# Side-chain swaps in a minibinder against a Panacea domain-containing protein

The binder covers a surface formed by a helical patch and neighbouring loops of a Panacea domain-containing protein from Bacilli. The patch presents aromatic rings among positively charged side chains. Beside it lie a loop with exposed backbone and the tail of the target chain.

Target sequence: MADVKDVANYLIYSYELKTGTKFENNELKLQKLIYFAQRESLALTGEVLFNDRIEGWKFGPVIPKLRYYIDGMYEPSDTDKLNDTEKYVINNVPE

Starting minibinder, 82 residues: MKKLSPKLIAALKKLAKEVGRPLSALFFSDDPRAQIRFLKTMTLADFDIFFGGDGPDVNRLSKKELKKYYKIFKKIVKKYLN

Modelled complex:
């Protein structure tokens, strides 16, 4: 089970690797990617990736504590905190 | 590769208006395949997060309303996405 901040950091890393573009400060995209990462973990492994609650806000899913983390969320030193299964799950999330 | 048809978009736009939510809430990916697959595999639980609402900026749908709009959503998807 992962810290959701580490999941967010790796999602951004994976996106930039796959697309060759910078993620920037796209809060709505990040929150939707996090939702699909959890959905993918349940589908592939039968287990949640993280325990944080996802709420259904006007423009889509939101984990409220990540709203205050959006700027500076990607930290290069944090991309190696996930295990191989967690990385595999995240790498399967569509861009 | 399949693309989202204008008729599908128009039907979803009408539903979003009836629900009181922006259509953009249903769109997460620039890849049409991923977007189509999401629409085709959306469960009631997914629909609740994306359209039912439990955040501070929405009016929550009742359980009856949620199930009603989900049935309409599924009919739209079946009609236009096979």
């Amino acid at each position: 089970m992962a810290d959701v901040k580490d999941v967010a950091n790796y999602l951004i890393y994976s996106y930039e690797l796959k697309t060759g573009t910078k993620f920037e400060n796209n809060e709505l995209k990040l929150q939707k990617l996090i939702y699909f990462a959890q959905r993918e973990s349940l589908a592939l492994t039968g287990e949640v990736l993280f325990n944080d609650r996802i709420e259904g806000w006007k423009f889509g899913p939101v984990i409220p504590k990540l709203r205050y983390y959006i700027d500076g969320m990607y930290e290069p030193s944090d991309t190696d905190k996930l295990n191989d299964t967690e990385k595999y799950v995240i790498n399967n999330v569509p861009e | 590769m399949k693309k989202l048809s204008p008729k599908l978009i128009a039907a979803l736009k009408k539903l979003a208006k009836e629900v009181g939510r922006p259509l953009s809430a249903l769109f997460f990916s620039d890849d049409p395949r991923a977007q189509i697959r999401f629409l085709k595999t959306m469960t009631l639980a997914d629909f609740d997060i994306f359209f039912g609402g439990d955040g501070p900026d929405v009016n929550r749908l009742s359980k009856k309303e949620l199930k009603k709009y989900y049935k309409i959503f599924k009919k739209i998807v079946k009609k236009y996405l096979n």

All structures and outcomes here are computed by a predictive model, and none is measured. Each candidate is made from the current lead, the best design so far, and compared with it. Swaps are always in the binder.

## Charges along the target's loops

The first candidate swaps arginine 21 to glutamate. This loop arginine hydrogen-bonds to the backbone of target Trp57 and rests against target Lys58. The swap is predicted to impair binding severely, and the starting design stays. The model cannot place the variant reliably, so its contacts are unknown. A plausible cause is that glutamate cannot replace arginine as a hydrogen-bond donor.

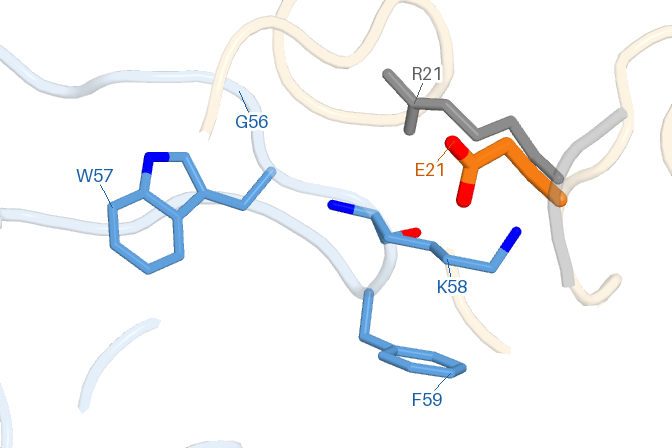
Arginine 21 to glutamate near target Trp57 and Lys58, with the old side chain gray, the new one orange and target residues blue. In every panel, a dashed line is a polar contact in that particular model; the text follows the consensus of the predictions, so the two can differ.

The next candidate combines two loop swaps, aspartate 31 to asparagine and aspartate 54 to asparagine. Asp31 lies near the like charge of target Glu95, while Asp54 forms a salt bridge with target Arg53 and hydrogen-bonds to target Gly56. The pair is predicted to improve binding and becomes the current lead. Asn31 has no stable contact, and Asn54 keeps the Gly56 bonds while trading the salt bridge for contact with target Glu55. Removing negative charge near target glutamates may help, although neither swap is tested alone.

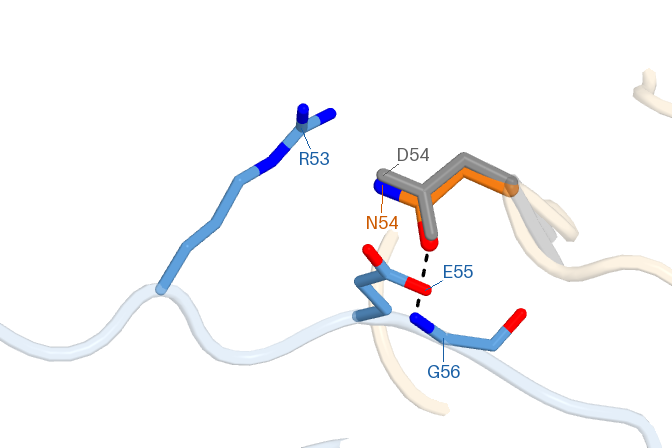
Aspartate 54 to asparagine, with target Arg53, Glu55 and Gly56.

## The helical patch

Phenylalanine 38 to tyrosine comes with arginine 60 to proline. Phe38, in the binder's second helix, lies against target Phe36, whereas loop residue Arg60 has no lasting target contact. The candidate scores above the current lead and replaces it. Tyr38 still meets Phe36, and Pro60 stays off the interface. Elsewhere, binder Asn31 reaches target Pro94 and binder Ile49 regains target Gly56, while binder Phe28 and Thr41 lose some contacts. Proline may stiffen its loop, but the contacts offer no clear explanation.

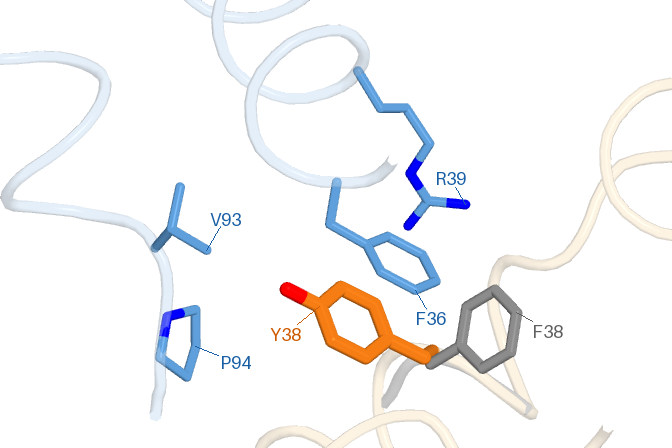
Phenylalanine 38 to tyrosine, with target Phe36, Arg39 and Pro94.

Another candidate swaps tyrosine 38 to tryptophan and aspartate 46 to tyrosine. Tyr38 touches target Phe36, and Asp46, in the third helix, hydrogen-bonds to target Tyr35 and pairs with the charge of target Arg39. By the model, this design is far less likely to bind, and it is dropped. No dependable bound arrangement emerges. Losing the salt bridge or crowding the patch with larger rings could each be responsible.

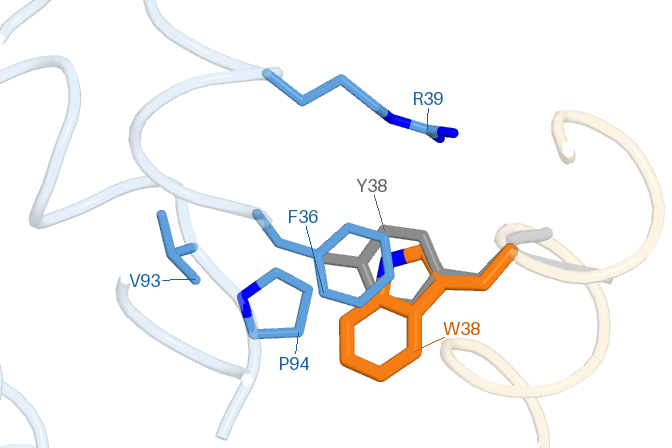
Tyrosine 38 to tryptophan, laid onto the earlier design's pose, with target Phe36, Arg39 and Pro94.

## The loop around target Trp57

Alanine 25 to aspartate is paired with aspartate 57 to isoleucine, both in loops. Ala25 touches target Phe59, and binder Asp57 lies against target Trp57 and Lys58, hydrogen-bonding to the lysine's backbone. The pair is predicted to be highly damaging and is discarded. The model again finds no trustworthy placement. Aspartate may be a poor neighbour for the Phe59 ring, and isoleucine's side chain cannot form hydrogen bonds.

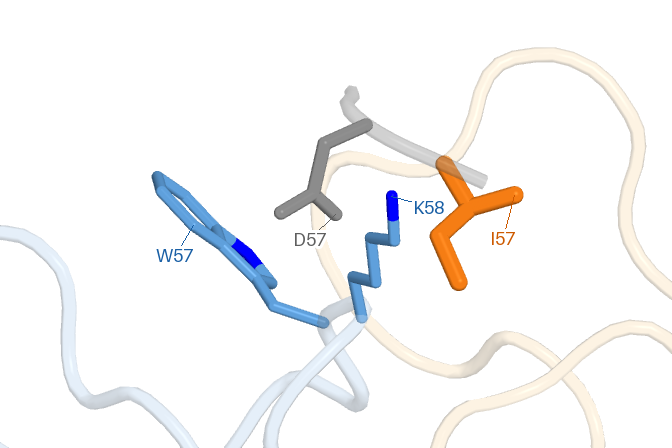
Aspartate 57 to isoleucine, laid onto the earlier design's pose, with target Trp57 and Lys58.

Next come serine 24 to aspartate and asparagine 54 to tyrosine. The loop backbone at Ser24 bonds to target Lys32, while Asn54 touches target Glu55 and bonds to target Gly56. This candidate scores below the current lead, which stays. Asp24 keeps its backbone bond, and Tyr54 forms hydrogen bonds along target Glu55 to Lys58 and leans on target Trp57. However, binder Gly55 and Pro56 lose their hold on that loop, suggesting that the ring gains contacts at its neighbours' expense.

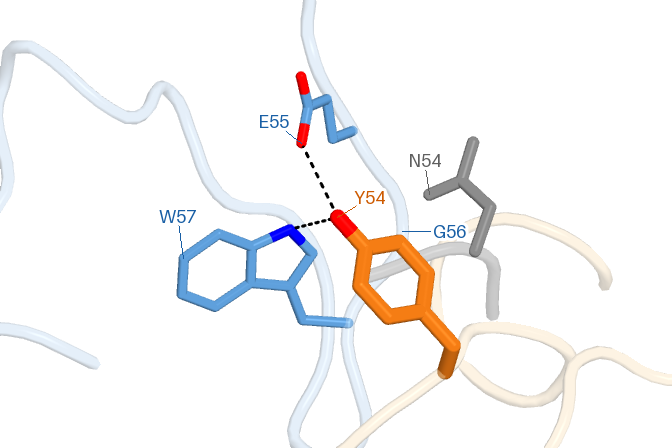
Asparagine 54 to tyrosine, with the old binder laid onto the new pose beside target Glu55, Gly56 and Trp57.

## The periphery and the target's tail

Isoleucine 9 to lysine alters a first-helix position with no persistent target contact. The swap is predicted to be tolerated, with about the same result as the current lead, and is not kept. Lys9 also stays clear of the target, which probably explains the indifference.

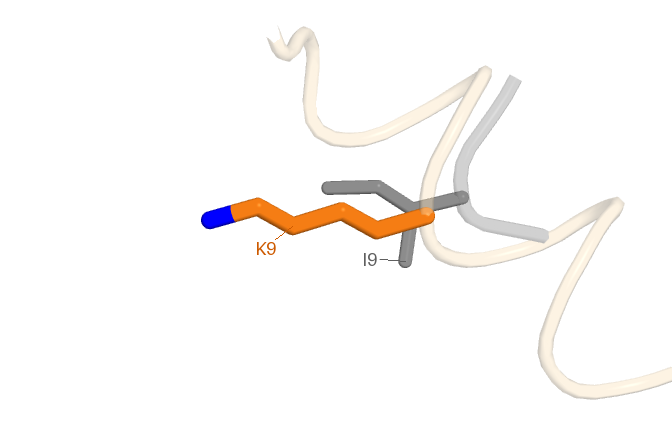
Isoleucine 9 to lysine, with no target residue near enough to draw.

A further candidate swaps aspartate 30 to glutamate and methionine 42 to glutamate, both in loops. Asp30 forms a salt bridge with target Lys29, and Met42 grazes target Arg39. The candidate scores far below the current lead and is set aside. Glu30 only brushes Lys29 and Glu42 has no stable partner, while target Pro94 exchanges binder Asn31 for Tyr38. The lost salt bridge may contribute, since keeping a charge does not guarantee keeping its geometry.

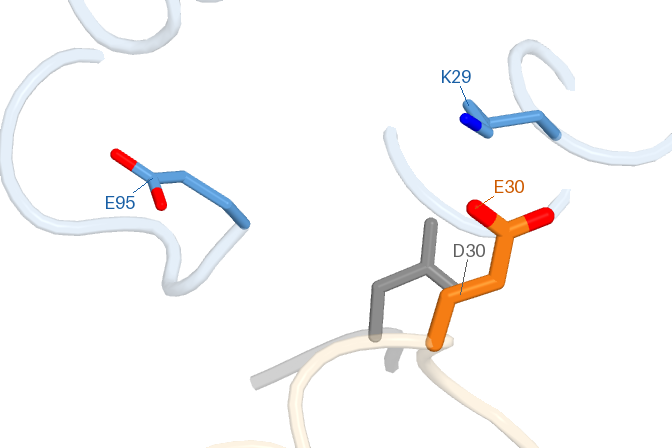
Aspartate 30 to glutamate, with target Lys29 and Glu95.

Serine 29 to methionine accompanies tyrosine 38 to arginine. Loop residue Ser29 skims target Pro94 and Glu95, and Tyr38 rests on target Phe36. Together the swaps are predicted to impair binding greatly, and neither is retained. Met29 settles against the tail and Arg38 still touches Phe36, but binder Thr41 loses its hydrogen bond to target Arg39. A positive charge in place of a ring may be unwelcome so near that arginine.

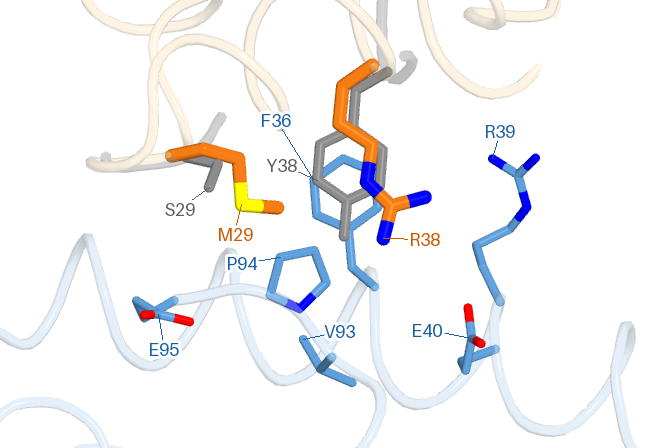
Tyrosine 38 to arginine and serine 29 to methionine, with target Phe36, Arg39, Pro94 and Glu95.

## Target Lys32, the aromatic rings and the adjoining loop

The following candidate swaps phenylalanine 50 to methionine and aspartate 57 to arginine. Phe50, in the third helix, nestles among target Lys32, Tyr35, Phe36 and Pro61, while Asp57 holds target Trp57 and Lys58. The model makes it much less likely to bind, so the current lead stands. Met50 keeps its neighbours except Lys32, Arg57 makes no lasting contact, and binder Asp30 loses its salt bridge. Poorer filling of the aromatic site and repulsion from target Lys58 are both plausible.

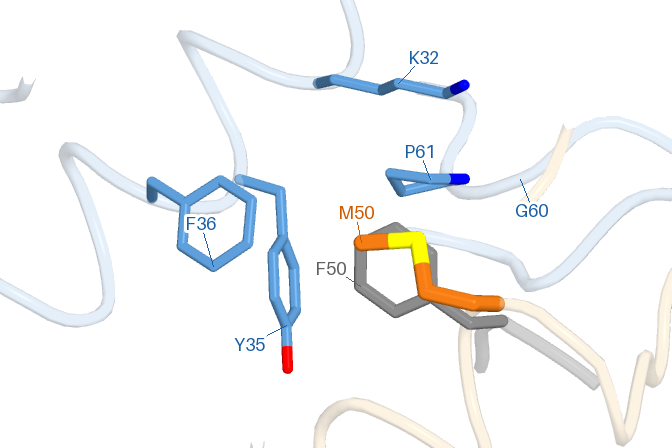
Phenylalanine 50 to methionine, with target Lys32, Tyr35, Phe36 and Pro61.

Phenylalanine 27 to glutamate changes a loop residue whose backbone bonds to target Lys32. This swap is predicted to be advantageous, and the candidate becomes the current lead. Glu27 keeps that bond. Binder Ser29, Arg37 and Tyr38 now engage the target's tail, as binder Asn31 and Ala34 release it and Asp30 loses its salt bridge. Glutamate may suit the lysine-bearing patch better than phenylalanine, although it forms no salt bridge itself.

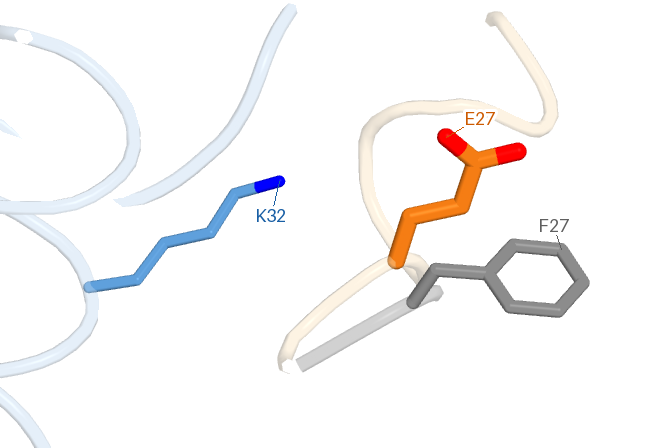
Phenylalanine 27 to glutamate, with target Lys32.

Asparagine 54 to threonine is then joined by glycine 55 to tyrosine. Both original residues pair their backbones with target Gly56, which the Asn54 side chain also bonds to. The combination is predicted to impair binding and is not adopted. Backbone pairing survives, and Tyr55 reaches target Trp57 and Lys58, but the side-chain bond disappears and binder Asp57 loses its contacts. As at position 54, a bulky ring may displace a neighbour.

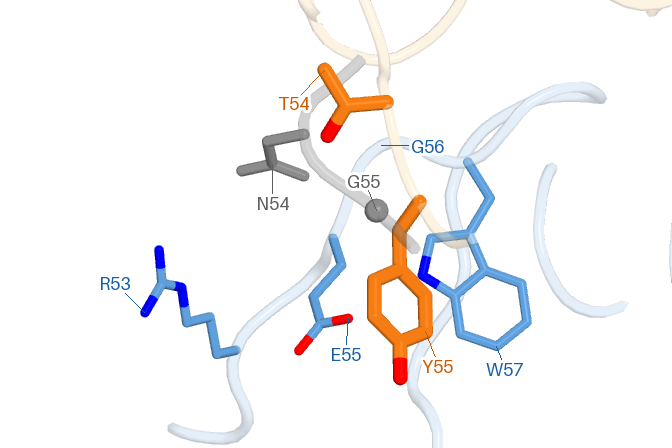
Glycine 55 to tyrosine and asparagine 54 to threonine, with target Glu55, Gly56 and Trp57.

Phenylalanine 50 to glutamate is tried alone, replacing the ring that sits among target Lys32, Tyr35, Phe36 and Pro61. It scores far below the current lead and is rejected. Glu50 forms a salt bridge with Lys32 but gives up the ring's packing, and binder Glu27 loses its bond to that lysine. A charge pair apparently cannot repay the loss of this nonpolar contact.

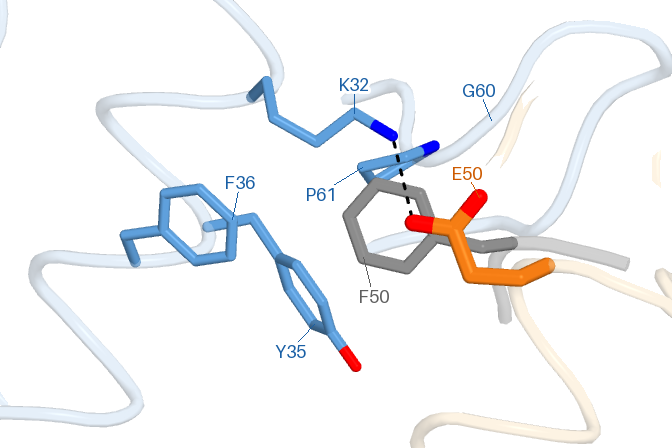
Phenylalanine 50 to glutamate, with target Lys32, Tyr35, Phe36 and Pro61.

## The rim and the supporting helices

Serine 29 to glutamate is combined with glycine 53 to serine, both in loops. Ser29 now bonds to the backbone of target Glu95, and Gly53 lightly touches target Gly56. These swaps are predicted to be very damaging and are left behind. Glu29 loses the bond and merely grazes target Lys29. Ser53 contacts Gly56 as binder Ile49 leaves it, and binder Tyr38 and Thr41 lose hydrogen bonding. Repulsion from Glu95 or the loss of glycine's flexibility could be the cause.

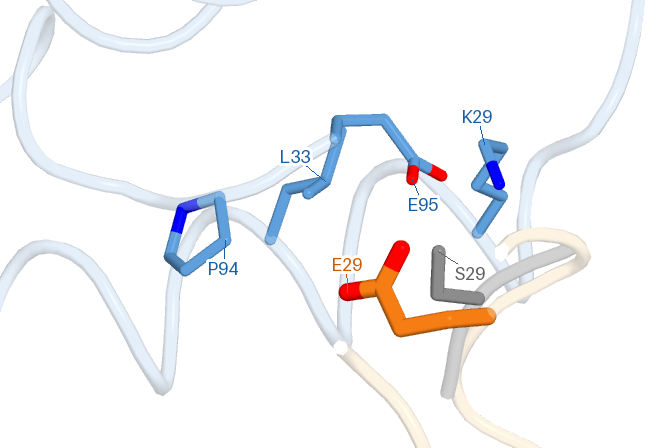
Serine 29 to glutamate, with target Lys29, Leu33, Pro94 and Glu95.

Arginine 37 to lysine changes a second-helix residue that rests on target Pro94. The candidate scores about level with the current lead, which is retained. Lys37 makes no stable target contact, suggesting that the arginine's touch contributes little.

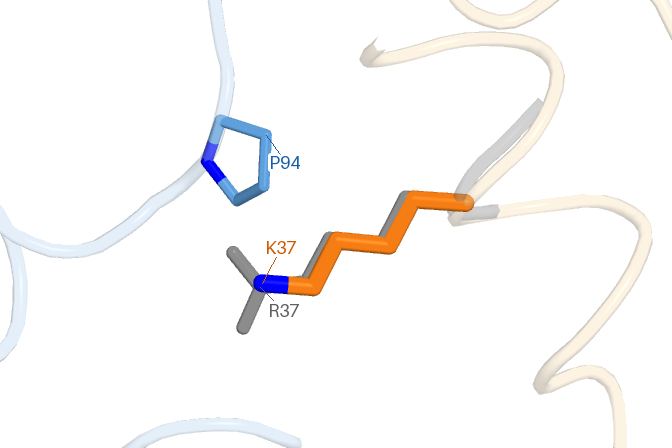
Arginine 37 to lysine, with target Pro94.

Valine 19 to isoleucine and phenylalanine 51 to methionine alter the first and third helices, where neither residue consistently meets the target. The pair is predicted to leave binding essentially unchanged and is not carried forward. The new side chains also stay off the interface. Contacts with the target's tail and Lys29 revert to their earlier pattern, so the rearrangement seen with Glu27 may not explain that swap's benefit.

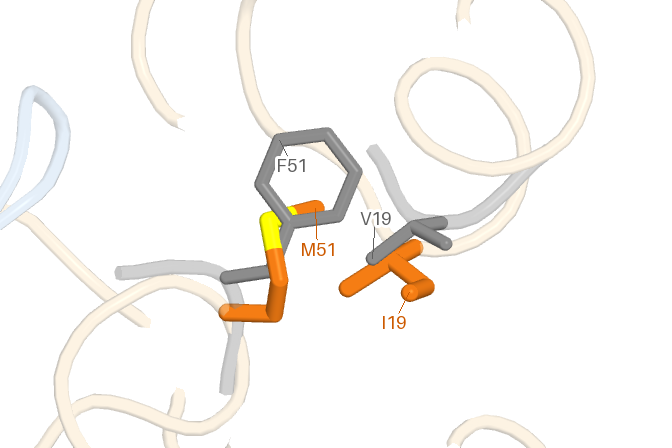
Valine 19 to isoleucine and phenylalanine 51 to methionine, with no target residue near enough to draw.

## The whole interface

The best design carries phenylalanine 27 to glutamate, aspartate 31 to asparagine, phenylalanine 38 to tyrosine, aspartate 54 to asparagine and arginine 60 to proline. It scores far above the start, and its interface is predicted with confidence.

Final sequence: MKKLSPKLIAALKKLAKEVGRPLSALEFSDNPRAQIRYLKTMTLADFDIFFGGNGPDVNPLSKKELKKYYKIFKKIVKKYLN

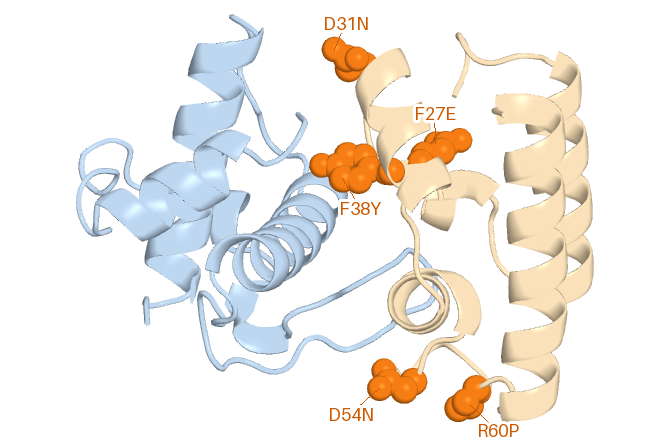
The final complex, with the target pale blue, the binder pale orange and side chains that differ from the start as orange spheres.

The predictions favor a nonpolar centre, with binder Phe50 among target Tyr35, Phe36 and Pro61, supported by binder Phe28, Tyr38 and Ile49. Beside it, the binder's acidic Asp46 and polar Thr41 hold target Arg39. Along target Gly56 to Phe59, the favored design uses compact binder residues: Ala25, Asn54, Gly55, Pro56 and Asp57. The preferred charge is local, with glutamate at binder position 27 near target Lys32, but neutral residues at positions 29, 31 and 54 near target glutamates.

The clearest swaps to avoid, by the model, are glutamate at binder positions 50 and 21, even though Arg21 has no steady contact in the final complex. Paired swaps also argue, less specifically, against large rings at positions 46, 54 and 55, tryptophan or arginine at 38, and replacing Asp57.